The target was the DNA-binding protein YbaB from Actinopolymorpha pittospori.

Target sequence: MPFDAASEPGRPVQQAQEAASEIASAVVSAGDPRKVEVTCLATGEIQGIKIATTYLSSASPDELGATLRDTLRAGQEAAADRRAEATAKVLTSLDELTQNLARSMSTMSDQLADVVSNFNRLTFGGK

Starting binder sequence: SSKVFRMKDKDGNILEIRPIDDGLEVRYYDDDDDGEPEVESYAYYDDDEYIEINLDGPIPLSDDFEEYYDDDAEFIEEDD

A model of the two together, with the target as the first chain:
């Protein structure tokens, strides 16, 4: 039987864990596929570089160098944006967890108030 | 001569890319290593759309980029 704690209180923790795992394995792309395109990990590390053959055959060395520089910087920026997005998802999941906890505590507070009220009725005749 | 594009990673390794007539020559090596680094050549054919340089692992490049002509390169120069 599956663990049914996948209800409201467990979902934000699972979402935060999934977001963190997604960052660890995420690959982003930047650049122009008709010229130079780079793939990066979300950490900003460069994984691969693609260079279009039509561009390589027509671009001057200075153009290629500038495009390589600009593309690598764009990849690092895309990775930073991906990290910021994933951080925002984690913060949203933690905020949901906090709200779910607050609702659960409010429910338990209401239940405790009912217990106290019932106890008082048993002791003092029902107020 | 060809321009060599040189980039440093955070561990002090050097990535160099040199355009050649039909492709690229790529070196990735530790600047402190005494040995001759291996050069990988990437060539393309008429129906290839792109050359893909696949690095052995992700490289955390620094923010600084250097450009040299071949006369400054650590590549083995073949007949100039």
């Amino acid at each position: 039987m599956p663990f049914d704690a996948a209800s409201e209180p467990g979902r934000p923790v699972q979402q935060a864990q999934e977001a963190a795992s997604e960052i660890a394995s995420a690959v982003v792309s930047a650049g122009d596929p008709r010229k130079v395109e780079v793939t990066c990990l979300a950490t900003g590390e460069i994984q691969g570089i693609k260079i279009a053959t039509t561009y390589l055959s027509s671009a001057s060395p200075d153009e290629l160098g500038a495009t390589l520089r600009d593309t690598l910087r764009a990849g690092q920026e895309a990775a930073a944006d991906r990290r910021a997005e994933a951080t925002a998802k984690v913060l949203t999941s933690l905020d949901e967890l906090t709200q779910n906890l607050a609702r659960s505590m409010s429910t338990m507070s209401d239940q405790l108030a009912d217990v106290v009220s019932n106890f008082n009725r048993l002791t003092f005749g029902g107020k | 001569s060809s321009k060599v594009f040189r980039m440093k990673d955070k561990d002090g390794n050097i990535l160099e890319i040199r355009p050649i007539d039909d492709g690229l020559e790529v070196r990735y090596y530790d600047d402190d290593d005494d040995g001759e680094p291996e050069v990988e050549s990437y060539a393309y054919y008429d129906d290839d759309e792109y050359i893909e340089i696949n690095l052995d692992g992700p490289i955390p490049l620094s923010d600084d980029f250097e450009e040299y002509y071949d006369d400054d390169a650590e590549f083995i120069e073949e007949d100039d």

The structures and binding outcomes described here are all predictions, with no experimental measurements behind them.

The first mutant changed the binder's Lys3 to Ala and Tyr50 to Leu, and was predicted to bind worse than the starting design, the initial baseline. Lys3, in the binder's first strand, had rested against target Pro61, and Tyr50, in its fifth, against target Lys50. The mutant could not be docked reliably. Both substitutions removed packing surface, but either might have been responsible.

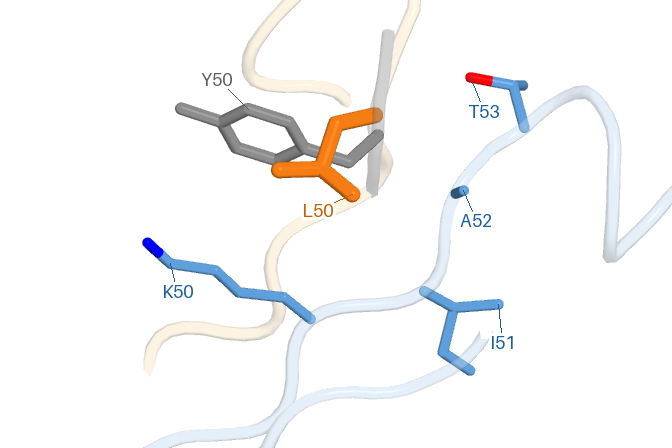
Tyr50 to Leu is shown near target Lys50, Ile51, Ala52 and Thr53, with the old side chain gray, the new one orange and target residues blue. The close-ups each come from a single predicted structure, whose polar contacts are dashed; the text counts only contacts that most of the models share.

Changing Leu55 to Val together with Ile59 to Val was computed to be strongly unfavorable. Both lay in the loop after the binder's fifth strand, where Leu55 had packed against target Ile46 and Gln47, and Ile59 had formed a backbone hydrogen bond with Ile46. No dependable binding mode emerged, leaving it unclear which contacts suffered from the shorter side chains.

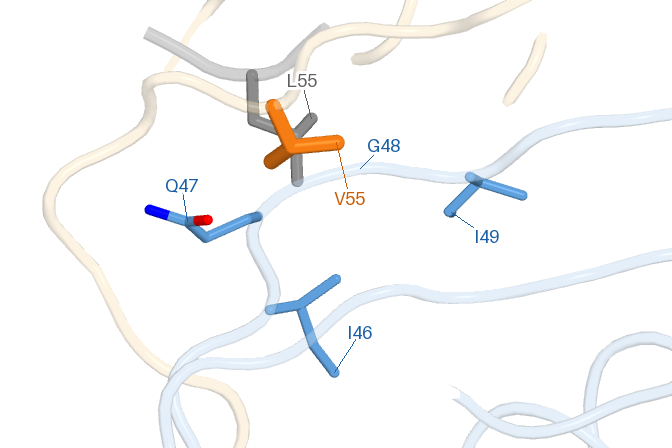
Leu55 to Val is shown beside target Ile46, Gln47, Gly48 and Ile49.

Leu55 to Val on its own was predicted to diminish binding, though less severely than the pair, and again the complex was uncertain. Valine is shorter than leucine and branches closer to the backbone, so it may have failed to reach target Ile46. The comparison suggested that Ile59 to Val had added to the damage in that combination.

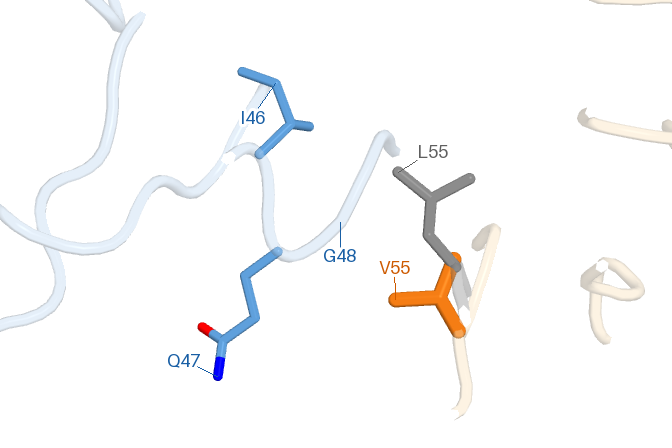
Leu55 to Val is shown with target Ile46, Gln47 and Gly48.

Next came Glu49 to Gln, just before the binder's fifth strand, which was predicted to be damaging. Glu49 had hydrogen-bonded to target Thr53 through its backbone, something glutamine should also be able to do. The contacts therefore did not explain the result, and the mutant had no trustworthy pose to inspect. The lost negative charge may have mattered.

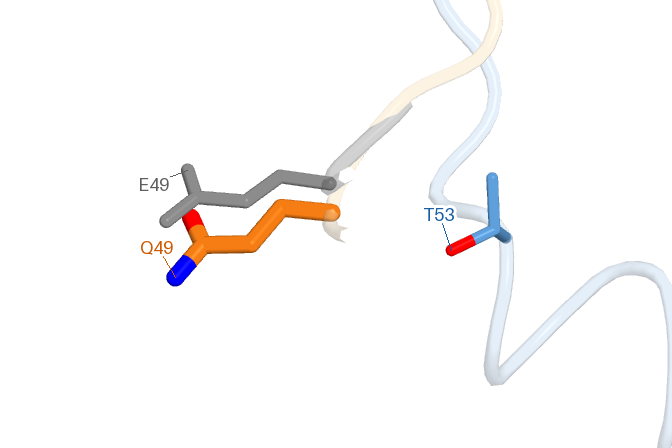
Glu49 to Gln is shown next to target Thr53.

Tyr44 to Thr, in a binder loop, was predicted to be tolerated, with no gain to displace the baseline. The tyrosine had lain against target Thr53 and Leu56, whereas the smaller threonine made no consistent contact. Elsewhere, binder Phe65 picked up packing against target Arg73. The ring at position 44 appeared dispensable.

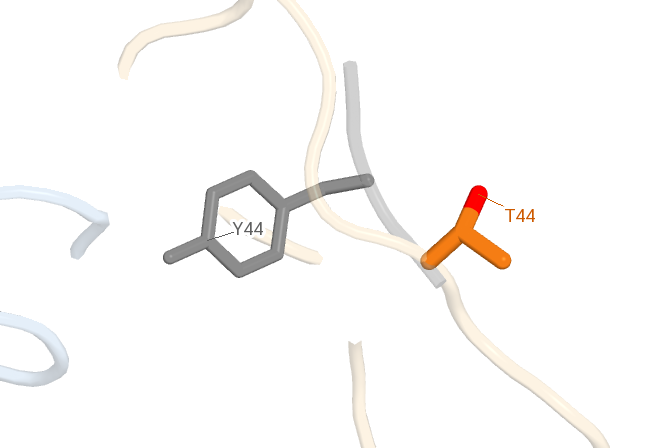
Tyr44 to Thr is shown with the old binder laid onto the new pose and no target residue near enough to draw.

Changing the binder's Ile51 to Phe was predicted to destabilize the complex. This residue sat in the fifth strand and paired its backbone with the target's own Ile51, part of a ladder of hydrogen bonds joining the two strands. The mutant's placement was unresolved. Isoleucine favors strand geometry, and a bulky, rigid ring may have fitted poorly at this junction.

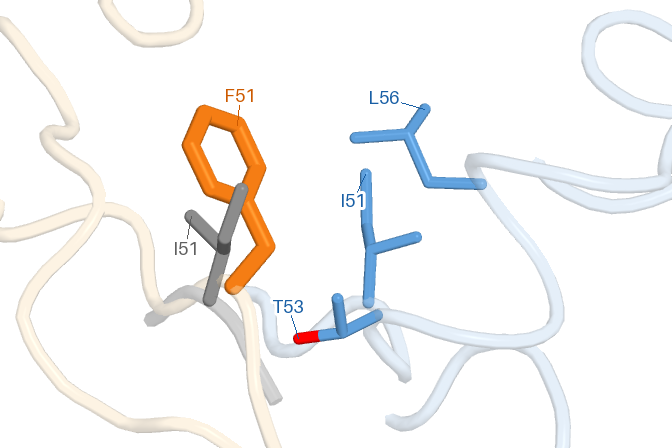
Binder Ile51 to Phe is shown among target Ile51, Thr53 and Leu56.

Pro58 to Trp, in the loop following the fifth strand, was predicted to boost binding, and this mutant became the baseline. The proline had packed against target Leu41 and Glu45, yet the tryptophan found no steady partner on the target. Instead, neighboring Ile59 gained packing against target Glu45. The benefit was probably indirect, perhaps because removing proline's backbone constraint let the loop settle differently.

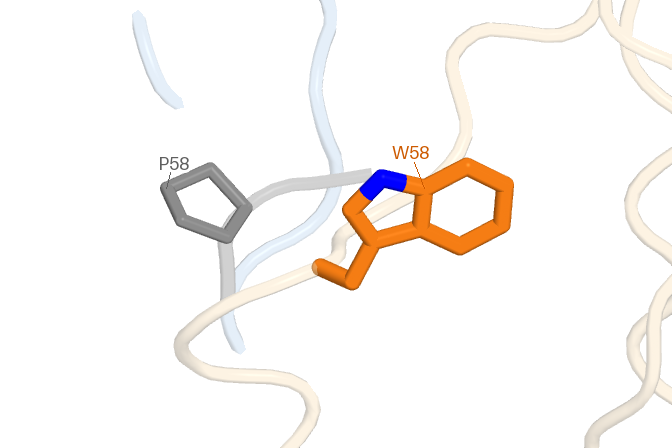
Pro58 to Trp is shown with the old binder laid onto the new pose and no target residue within drawing range.

On this Trp58 background, Asp48 to Asn was computed to be neutral and was not kept. Both versions of this binder loop residue hydrogen-bonded to target Thr53 through the backbone. Swapping a carboxylate for a similarly sized amide left that bond intact, suggesting that the charge here contributed little.

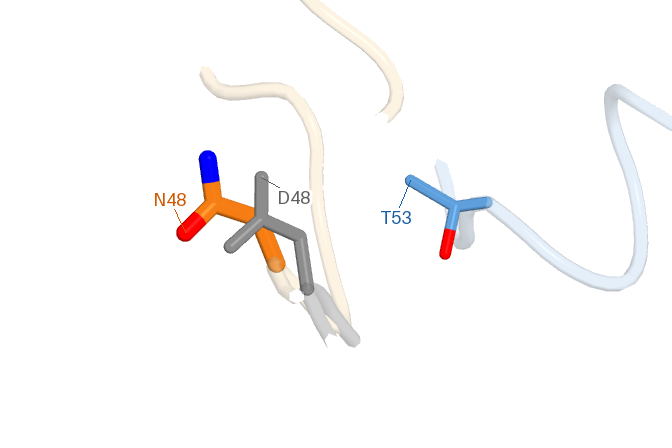
Asp48 to Asn is shown beside target Thr53.

A mutant combining Glu49 to Leu with Glu52 to Asp was predicted to bind far worse. In the baseline, Glu49 made backbone hydrogen bonds to target Thr53, while Glu52, in the fifth strand, lay along target Lys50. No reliable complex was obtained. Leucine removed the charge at 49, as glutamine had, and aspartate is shorter and less suited to strands than glutamate, but their effects could not be separated.

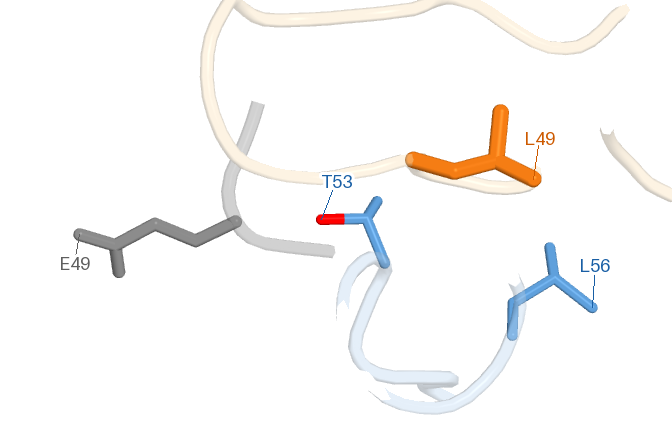
Glu49 to Leu is shown near target Thr53 and Leu56, with the mutant laid onto the earlier design's pose.

Pro60 to Leu left predicted binding essentially unchanged, so the baseline stood. The proline, in a binder loop, had only grazed target Gly44 and Ile46, while leucine packed properly against Ile46. That was a chemically sensible hydrophobic pairing, but the extra contact brought no computed advantage.

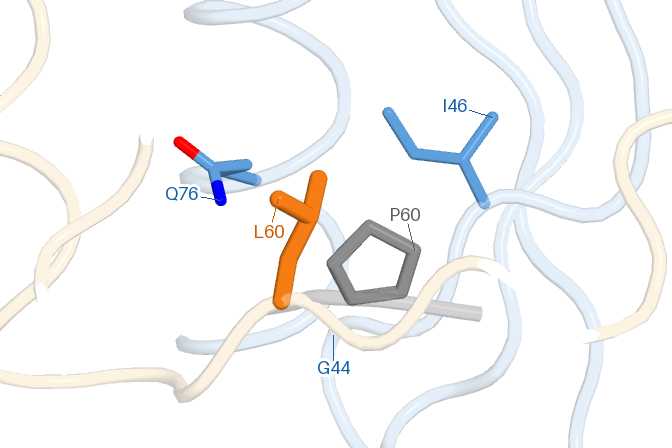
Pro60 to Leu is shown near target Gly44, Ile46 and Gln76, with the old binder laid onto the new pose.

Pro19 to Val with Ile51 to Asp was predicted to be severely damaging. Pro19, in the binder's second strand, had touched Leu64 on a target helix, and binder Ile51 had paired with the target strand. The mutant could not be positioned with any certainty. Placing a charge near target Ile51 and Leu56 seemed the likelier problem, since burying a carboxylate is costly, although Val19 was never tested alone.

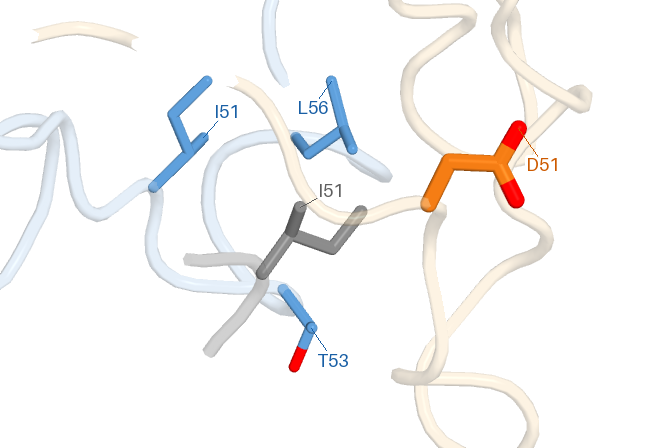
Binder Ile51 to Asp is shown near target Ile51, Thr53 and Leu56, with the mutant laid onto the earlier design's pose.

Phe5 to Tyr together with Ile53 to Arg was predicted to diminish binding sharply. Phe5, in the binder's first strand, had covered Gly65 and Leu68 on the target helix, and Ile53, in the fifth, had shared a backbone hydrogen bond with target Ile49. The model offered no convincing pose. Each substitution brought a polar group toward a greasy surface, and either could have been costly.

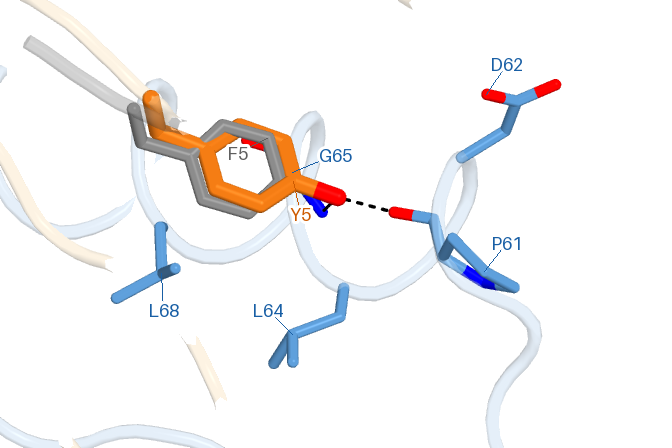
Phe5 to Tyr is shown against target Pro61, Asp62, Leu64, Gly65 and Leu68.

Leu24 to Phe, in the binder's third strand, was computed to be unfavorable. Leucine had contacted both Ile51 and Leu56 of the target, whereas phenylalanine retained only Leu56. The larger side chain thus reached less of the target, suggesting that the flat ring fitted this hydrophobic patch less well than a branched aliphatic chain.

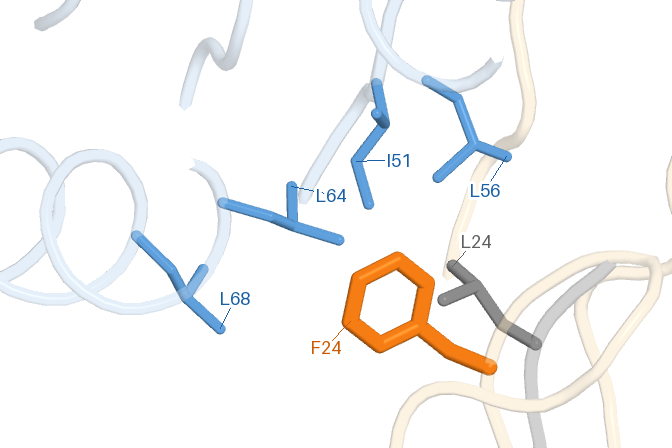
Leu24 to Phe is shown among target Ile51, Leu56, Leu64 and Leu68.

The mutant carrying Ser2 to Trp and Glu52 to Tyr was predicted to bind worse. In the first strand, Ser2 had made no lasting contact, but tryptophan reached target Leu56 and Leu64. Tyr52 kept the packing against target Lys50 and added Gly48, while binder Ile59 lost its contact with target Glu45. The added aromatic surface did not pay off, possibly because a negative charge beside Lys50 was lost, though neither substitution was isolated.

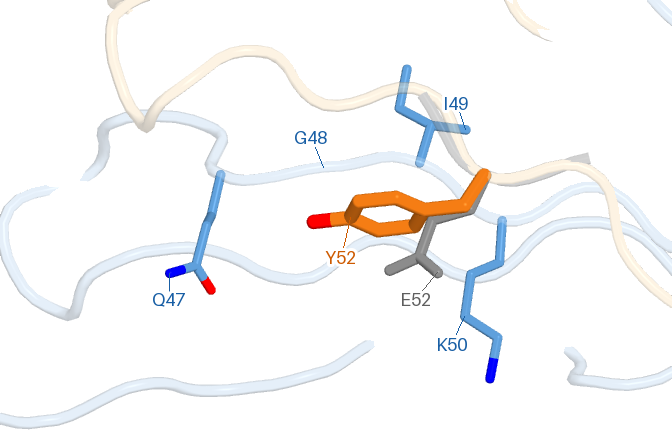
Glu52 to Tyr is shown along target Gln47, Gly48, Ile49 and Lys50.

Asp56 to Asn was predicted to be tolerated, without improving on the baseline. The aspartate, in the loop after the binder's fifth strand, had brushed target Gln47, and the asparagine brushed Ile46 instead. With so little contact either way, the charge apparently mattered little.

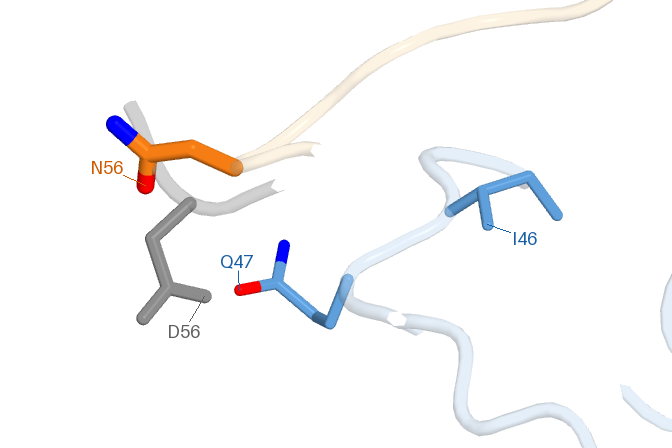
Asp56 to Asn is shown near target Ile46 and Gln47.

Met7 to Phe, in the binder's first strand, was predicted to stabilize the complex and was carried forward with Trp58. In the baseline the methionine had no steady target contact, and phenylalanine only skimmed target Ile46. However, binder Phe5 gained packing against target Arg69 and Leu72, and Asp56 formed a backbone hydrogen bond with target Gln47. The salt bridge from Lys3 to target Asp62 disappeared, as did the packing of Ile59 against target Glu45. The ring may have helped by adjusting how the binder's sheet sat on the target.

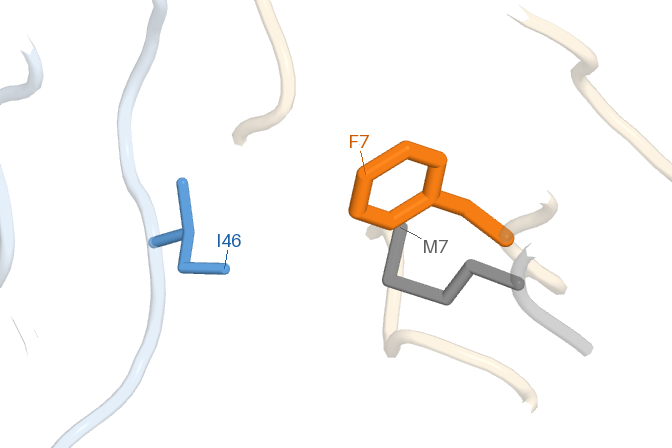
Met7 to Phe is shown near target Ile46, with the old binder laid onto the new pose.

Tyr44 to Ala was computed to be neutral and was not adopted. The tyrosine now rested against target Ser57, and alanine kept that contact. Binder Ile51 traded packing against target Thr53 for target Ile51, and binder Glu66 stopped packing against target Arg69. As with threonine, position 44 seemed not to need a large side chain.

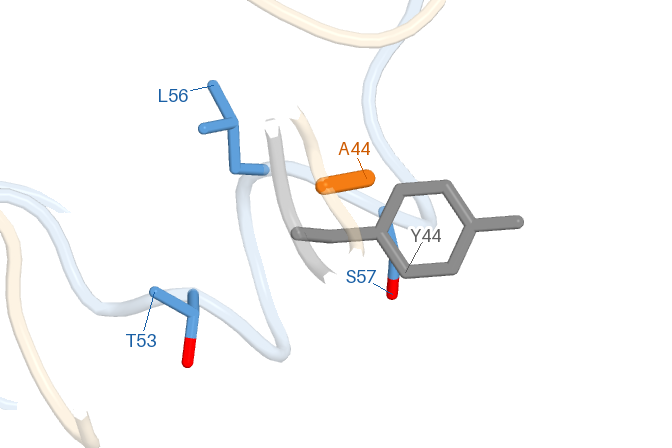
Tyr44 to Ala is shown with target Thr53, Leu56 and Ser57.

Ile59 to Val combined with Glu66 to Met, both in binder loops, was predicted to be advantageous, making this mutant the baseline. Neither residue at 59 touched the target consistently. Glu66 had both packed against and formed a salt bridge with target Arg69, and methionine kept only the packing. Binder Ile51 also lost contact with target Thr53. These losses did not explain the gain. Methionine may suit the aliphatic stem of the arginine, but neither substitution could be credited alone. Val59, harmful in appearance alongside Val55, was acceptable in this setting.

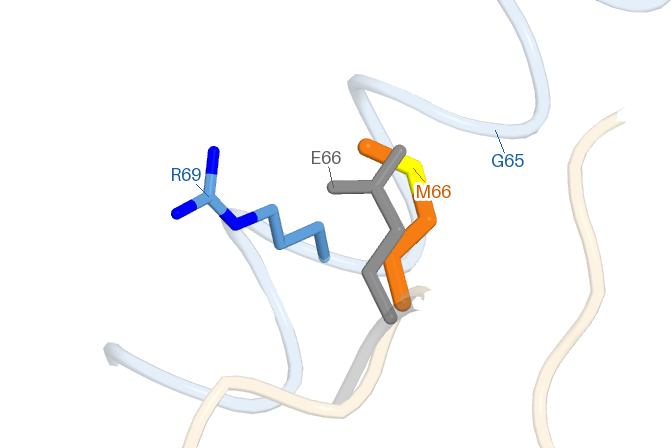
Glu66 to Met is shown beside target Gly65 and Arg69.

Ile51 to Leu with Pro60 to Ile was predicted to destabilize the complex, and the baseline was retained. Binder Leu51 preserved the backbone bond to target Ile51 but lost the packing against target Leu56, while Ile60 contacted target Gly44 and Glu45 in place of Ile46. The whole binder shifted. Its Phe5 left target Arg69 and Leu72 for Pro61 and Leu64, its Phe7 reached target Leu68, and its Pro19 lost target Pro61. Isoleucine's shape at 51 may have helped set the pose, although Ile60 could equally have caused the shift.

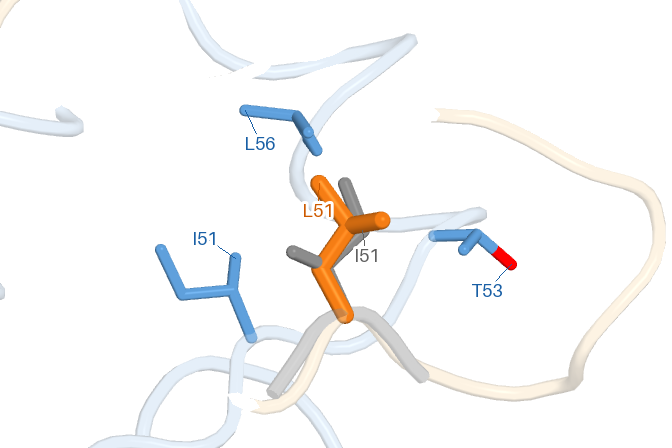
Binder Ile51 to Leu is shown among target Ile51, Thr53 and Leu56.

The best design overall carried Met7 to Phe, Pro58 to Trp, Ile59 to Val and Glu66 to Met. It was predicted to bind far better than the starting design, with a confidently modelled interface.

Final binder sequence: SSKVFRFKDKDGNILEIRPIDDGLEVRYYDDDDDGEPEVESYAYYDDDEYIEINLDGWVPLSDDFMEYYDDDAEFIEEDD

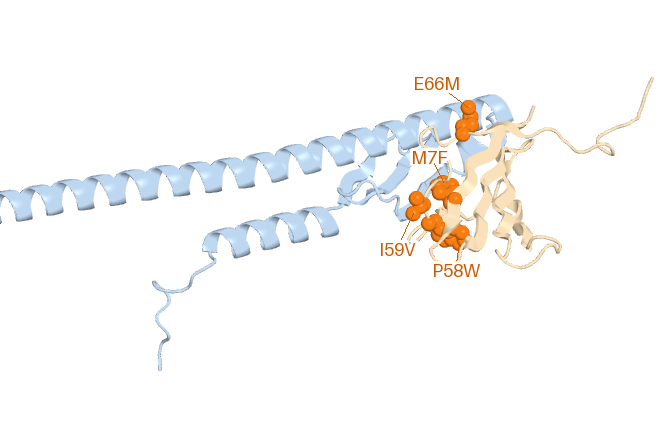
The whole final complex is shown with the target pale blue, the binder pale orange and the side chains that differ from the start as orange spheres.

Taken together, the predictions favored a binder that paired with the target's strand and covered the neighboring helix. The backbones of binder residues 48, 49, 51, 53, 55 and 56 hydrogen-bonded along the target from Thr53 to Gln47. Along this edge, the preferred side chains were isoleucine at 51 beside target Leu56, leucine at 55 reaching target Ile46 and Ile49, leucine at 24 and glutamate at 49. Tyr50, Glu52 and Ile53 were also worth keeping, though they had been changed only in pairs.

On the helix, the favored design laid Phe5 across target Gly65, Leu68, Arg69 and Leu72, with Pro19 against Pro61 and Leu64, Phe65 against Leu72 and Arg73, and Met66 against Arg69. Binder Lys3 again formed a salt bridge with target Asp62, and binder Asp64 did so with target Arg69 and Arg73. Phe7 and Trp58 seemed to help indirectly, while positions 44, 48, 56 and 60 accepted the single substitutions tried.

The predictions argued against shortening Leu55, neutralizing Glu49 or putting aromatic rings at 24 and 51, and, less certainly, against charges at 51 and 53. They rewarded fit along the paired strands and the helix more than added contact for its own sake.